# A helical minibinder against an SMI1/KNR4 family protein

The target was an SMI1/KNR4 family protein from Actinomycetes, possibly a single domain of it: MVDEGELRRIWSGPSADERAFLVRVVFEAEDPEAVLAVARKTLAAVLGRVESWPEDDDVWTEVVPAEFIERCASEDLEPGEGAGLDASEENARWMAWWRALTPEEKRAACEGPWRLSDWLYCFDPTADGGGNDRSWWWWDAGIEASGAGWIDVATTGWPFGTGSLYWLIEASGGRDPHS

The starting binder had 66 residues: MSSESLTDLEFKVRKFLKRIIKAYGNELSKETILKMLKDKFGDEFELLPPEFKKQIEEDIDIFAKR

The two are predicted to dock like this:
Amino acid sequence: MVDEGELRRIWSGPSADERAFLVRVVFEAEDPEAVLAVARKTLAAVLGRVESWPEDDDVWTEVVPAEFIERCASEDLEPGEGAGLDASEENARWMAWWRALTPEEKRAACEGPWRLSDWLYCFDPTADGGGNDRSWWWWDAGIEASGAGWIDVATTGWPFGTGSLYWLIEASGGRDPHS
Amino acid sequence: MSSESLTDLEFKVRKFLKRIIKAYGNELSKETILKMLKDKFGDEFELLPPEFKKQIEEDIDIFAKR
Repeated sequence: MVDEGELRRIWSGPSADERAFLVRVVFEAEDPEAVLAVARKTLAAVLGRVESWPEDDDVWTEVVPAEFIERCASEDLEPGEGAGLDASEENARWMAWWRALTPEEKRAACEGPWRLSDWLYCFDPTADGGGNDRSWWWWDAGIEASGAGWIDVATTGWPFGTGSLYWLIEASGGRDPHS
Repeated sequence: MSSESLTDLEFKVRKFLKRIIKAYGNELSKETILKMLKDKFGDEFELLPPEFKKQIEEDIDIFAKR
């Protein structure tokens, strides 16, 4: 389901009648207006397709800003994924790889840039488990007098899925997003 | 449940866990992570072998807040 309020707020901010408990994410950038422009375009492109989610991944390269995509991790498979065996054997190889990792290596495997496909999955209404895994919704954005950029989001509460929000900012060119 | 079906379920559980860790970082309690797993997989989670569930809890301990 597309939240029509969210799409409008991306471009125009909240109306006077809208109320929510907000979390502010602050970020640094040489050009925070450029970061926000990319972030707005990226999220709007995704939300505009929630009611008819593309089956062909090539659509995303046409509608998501190139600057965002260029910062995403390559779509290369993790070890074991697509190992050329049947799906059960591929799954078993991935699991063997994961089990062999030390705790530090497991932490490292969960850090760093997102693959575009992994980030898009956060918004995919057709994903396993169906529907609404959203934990944050764009409310407003701006630039502080200090020059720091900010995005306000409505949330499901604390904690919420900050990772996809922080990646939206980082892949748009922002640094050190935090709330 | 066949060994292939069980292996696929185990894979799905581990991949889901990895995804929520990336999405939430170290901000979730162990109790919350376990609840998310149960909500996602339902009764199928209860069918998983005890050894697998122990391994999942050990992984959760790596990432859970605390």

The site combined a helical face bearing W94, M95, W98 and C110 with loops containing W114, D128, D133 and the stretch from W158 to G163. The binder engaged it through helix 1, the following loop and parts of helices 2 and 4. All structures here were modeled, and every binding effect is a prediction, not a measurement.

Each mutant was made from the best design so far, called the parent.

## 1. K22->R and E27->K

With K22->R and E27->K, predicted binding came out stronger than for the starting design. In helix 1, lysine 22 had hydrogen-bonded to the target backbone at E111 and G112 and rested on W114. Arginine bonded to C110 and G112 instead, packing against C110, E111 and W114. In the binder's loop, K27 kept the glutamate's contacts with target W158 and P159 and added a hydrogen bond to T162. Neither substitution could be credited alone, and both were carried forward.

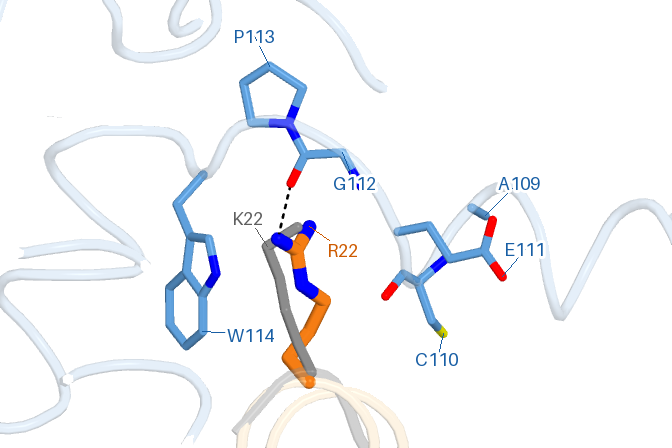
K22->R beside target residues A109 to W114, with the old side chain gray, the new one orange and the target blue. Only one of the repeated predictions is pictured each time, with dashes for its possible hydrogen bonds; some don't hold up in repeat predictions, and the text doesn't count them.

## 2. R19->G

With R19->G, the modeled binder gripped the target less well. In helix 1, R19 had lain against target Y121, whereas glycine made no lasting contact. Losing that packing, along with glycine's poor helix propensity, probably explained the decline. The parent was kept.

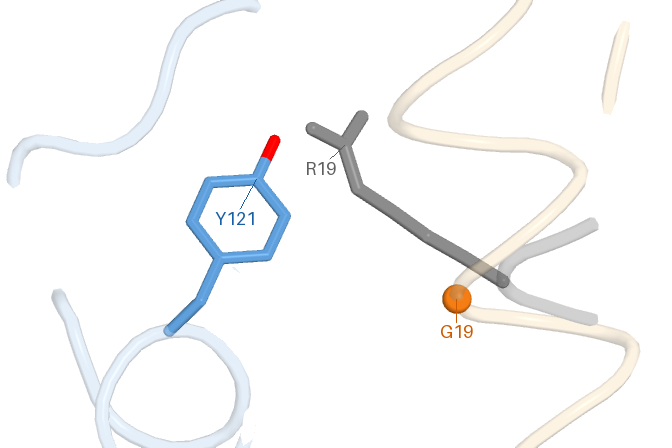
R19->G beside target Y121.

## 3. R19->K

Given R19->K, the model expected diminished binding. Lysine still met target Y121, touched C122 and formed a salt bridge with D133, but binder F11 and K18 lost some packing. Length and positive charge were evidently insufficient, suggesting a role for arginine's flat guanidinium group. R19 stayed.

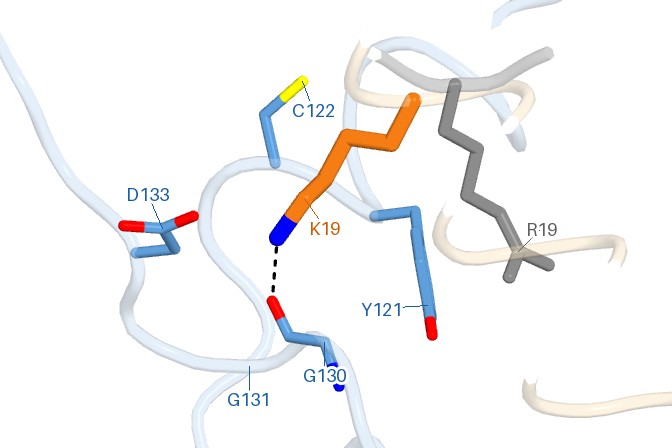
R19->K with target Y121, C122, G130, G131 and D133.

## 4. E10->Q and Y24->D

With E10->Q and Y24->D, computed binding came out far weaker than for the parent. Both sites lay in helix 1. Q10 packed on target M95, which glutamate had only grazed. Y24 had covered target F160 and G161; aspartate exchanged this for a hydrogen bond to T162, and neighboring binder residues 22, 23 and 27 lost contacts. Replacing a ring with a short, charged group plausibly unsettled this patch, although the substitutions were not tested separately. Both were discarded.

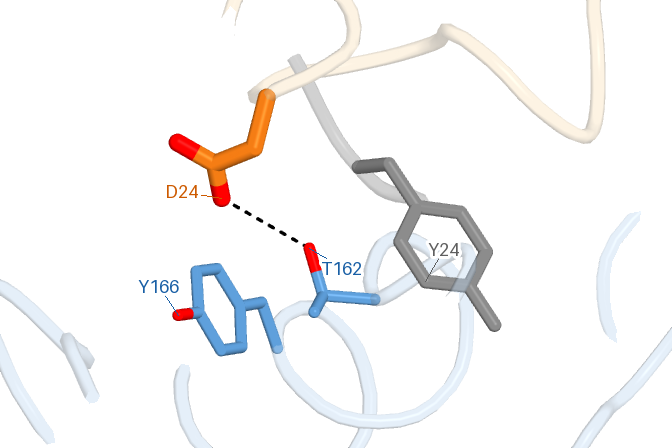
Y24->D with target T162 and Y166, the old binder superimposed on the new pose.

## 5. A23->E

With A23->E, the binder was predicted to hold the target better. Near the end of helix 1, A23 had formed backbone-to-backbone hydrogen bonds with target T162 and G163. Glutamate preserved these, packed against C122, G161 and S164, and bonded to both the backbone and side chain of S164. Its carboxylate apparently reached donors that a methyl group could not use. Elsewhere, binder K15 and K18 formed salt bridges with target D118. This mutant became the parent.

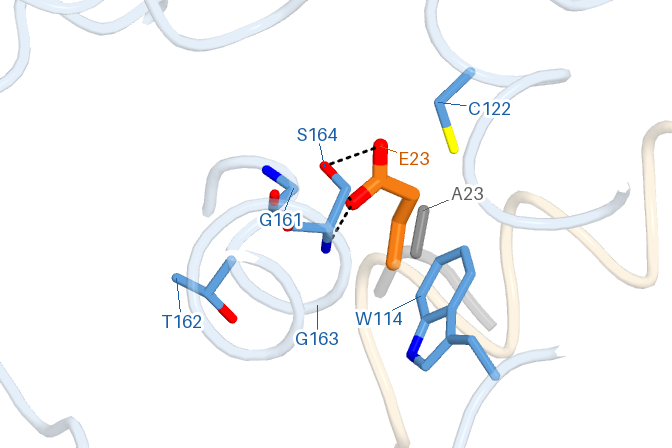
A23->E with target W114, C122 and G161 to S164.

## 6. F16->Y

Given F16->Y, the model expected essentially unaltered binding. Either ring at this helix 1 position merely brushed target Y121 and D133, and the added hydroxyl found no steady partner. F16 was retained.

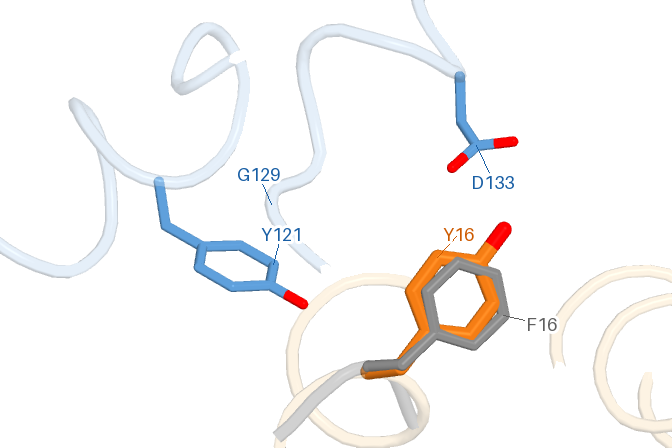
F16->Y near target Y121, G129 and D133.

## 7. K40->R

With K40->R, predicted binding came out about equal to the parent's. From helix 2, lysine had packed on target D128 and paired with D133. Arginine formed a salt bridge with D128 and hydrogen bonds to the backbone of A127 and G131. This acidic loop seemed to accommodate either cation, and K40 stayed.

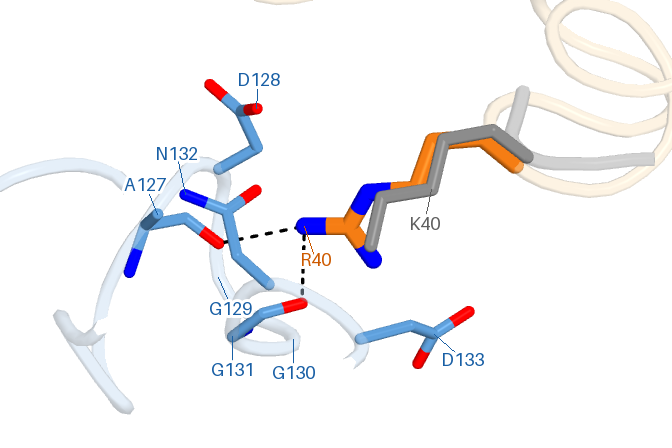
K40->R beside the target loop from A127 to D133.

## 8. F11->K

With F11->K, the modeled grip on the target improved. In helix 1, phenylalanine had packed against target N91 and W94. Lysine gave that up for a salt bridge with E90, while binder T7 settled against A87 and N91, and E10 hydrogen-bonded to N91. Despite the nearby tryptophan, this part of the site apparently suited a flexible cation better than a ring. The substitution was carried forward.

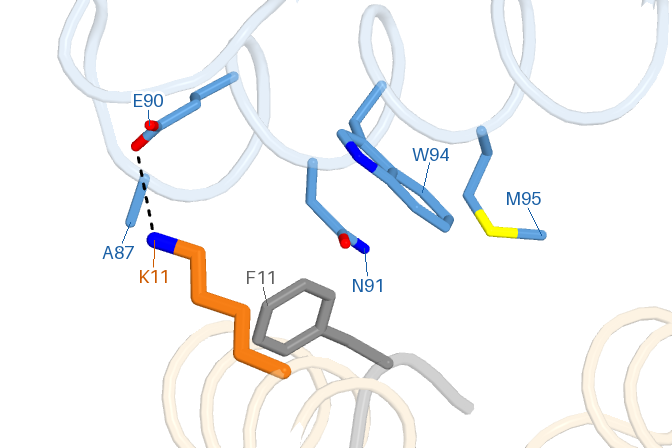
F11->K with target A87, E90, N91, W94 and M95.

## 9. F16->Y in the K11 parent

Given F16->Y in the new parent, expected binding was little changed. Phenylalanine had skimmed target Y121 and N132, and this time tyrosine hydrogen-bonded to D133. Such a bond may only have replaced bonds to water. F16 again remained.

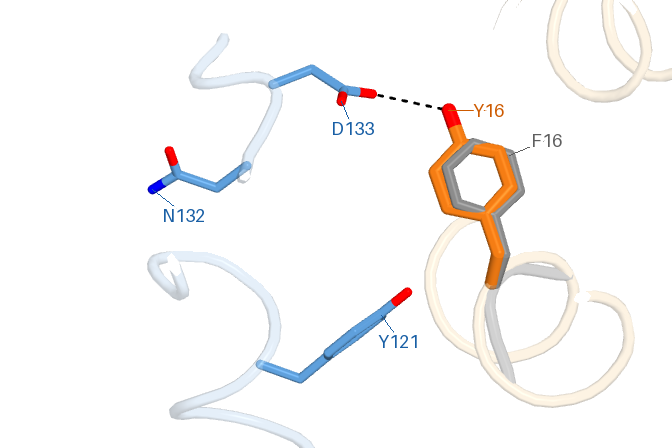
F16->Y near target Y121, N132 and D133.

## 10. E4->N

With E4->N, computed binding roughly matched the parent's. Neither residue, at the start of helix 1, made sustained contact with the target, which probably explained why removing the charge mattered little. The parent was kept.

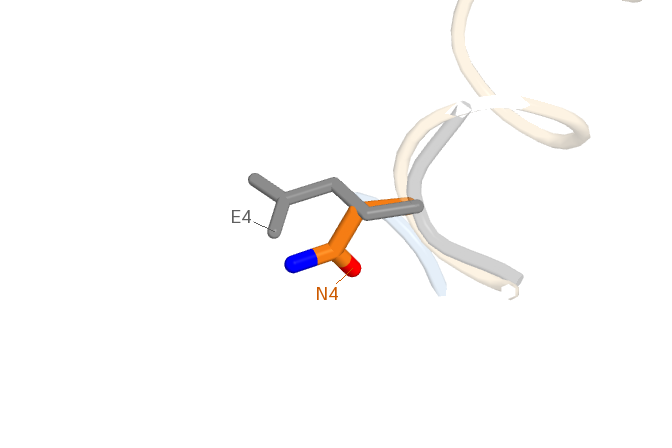
E4->N, with no target residue close enough to be drawn.

## 11. E10->Q and K15->R

With E10->Q and K15->R, the binder was predicted to grip about as well as before. Q10 lost the glutamate's hydrogen bond to target N91. Farther along helix 1, R15 kept the lysine's packing on Y121 and bonded to the backbone of S117. These effects may have canceled, and neither substitution was kept. Tolerance of Q10 here pointed toward Y24->D as the main liability in mutant 4, without proving it.

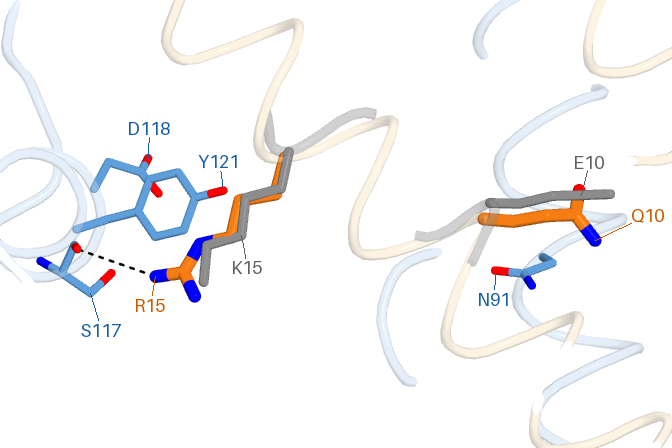
K15->R and E10->Q with target N91, S117, D118 and Y121.

## 12. R14->N

Given R14->N, the model expected much the same binding. In helix 1, arginine had hydrogen-bonded to target N91 and leaned on W94; asparagine kept only the W94 contact. The bond and the charge therefore seemed dispensable, but with no gain R14 stayed.

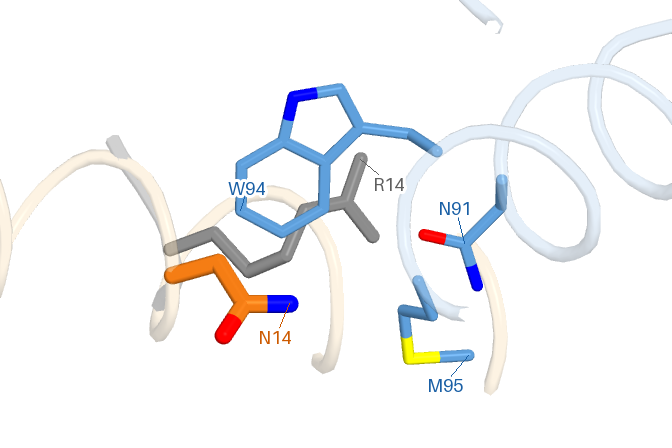
R14->N with target N91, W94 and M95.

## 13. R22->W

With R22->W, predicted binding came out level with the parent's. Tryptophan lost the arginine's hydrogen bonds to the target backbone at C110 and G112 but spread across the stretch from C110 to W114. Broader packing may have compensated for the missing bonds. R22 was retained.

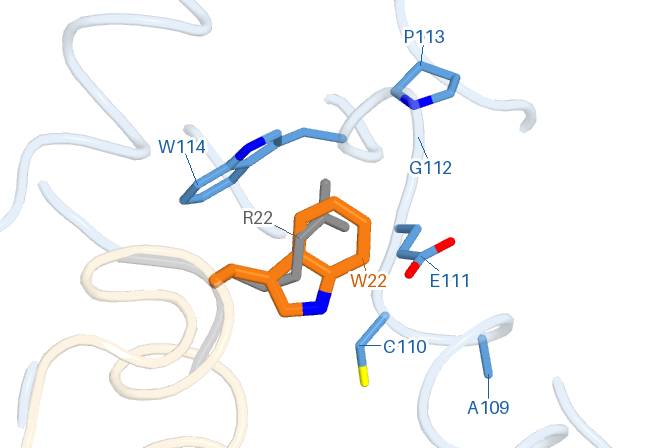
R22->W beside target residues A109 to W114.

## 14. E10->Y

With E10->Y, the modeled binder held on about equally well. Tyrosine traded the glutamate's hydrogen bond to target N91 for packing on N91 and M95. Neither way of meeting this helix appeared preferable, and E10 remained.

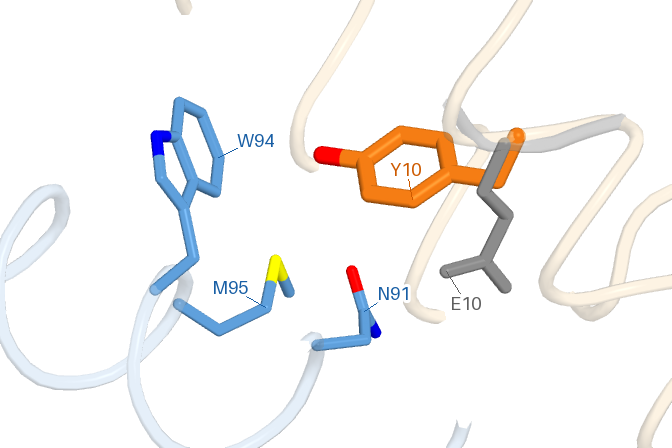
E10->Y with target N91, W94 and M95.

## 15. K27->Q

Given K27->Q, the model expected binding to be practically unaffected. Lysine in the binder's loop had packed on target W158 and P159, and glutamine kept only P159. Neither the positive charge nor the W158 contact seemed essential. The parent was kept.

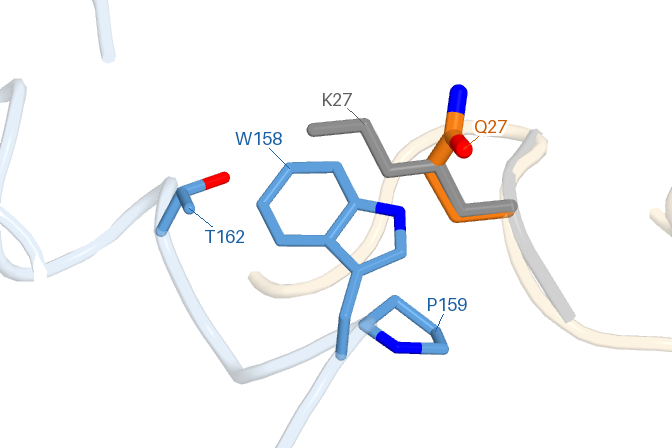
K27->Q with target W158, P159 and T162.

## The resulting design

The best design was mutant 8, carrying F11->K, K22->R, A23->E and E27->K. Its predicted binding was far better than that of the starting design, and its interface was modeled with confidence.

Its sequence was: MSSESLTDLEKKVRKFLKRIIREYGNKLSKETILKMLKDKFGDEFELLPPEFKKQIEEDIDIFAKR

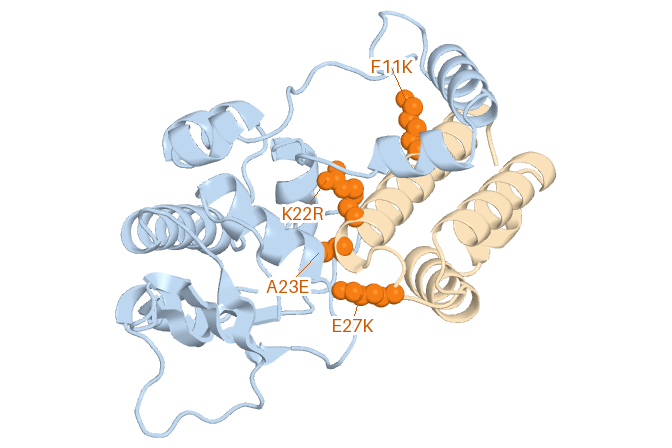
The final complex, with the target pale blue, the binder pale orange and side chains that differ from the start as orange spheres.

## What the predictions favored

The clearest preferences lay along binder helix 1. The predictions favored lysine over phenylalanine at 11, opposite target E90, and arginine at 19, against Y121. At 23 they favored glutamate, which reached target S164 while preserving backbone bonds to T162 and G163. Position 24 appeared to need its aromatic ring over target P159 to G161, although that evidence came from a double mutant. Position 22 accepted a large side chain, arginine or tryptophan, along target C110 to W114.

Binder position 40 took either lysine or arginine beside target D128. Helix 4 also supported the interface, with D59 meeting target W98 and K106, and I62 and F63 packing near R107, but substitutions there were not tested. Binder positions 4, 10, 14, 15, 16 and 27 tolerated the alternatives tried in the later parents.

The predictions argued against glycine or lysine at 19 and, less directly, aspartate at 24. They also cautioned against judging a substitution by one new bond: the salt bridge from K19 accompanied weaker predicted binding, and the hydrogen bond from Y16 brought no clear gain.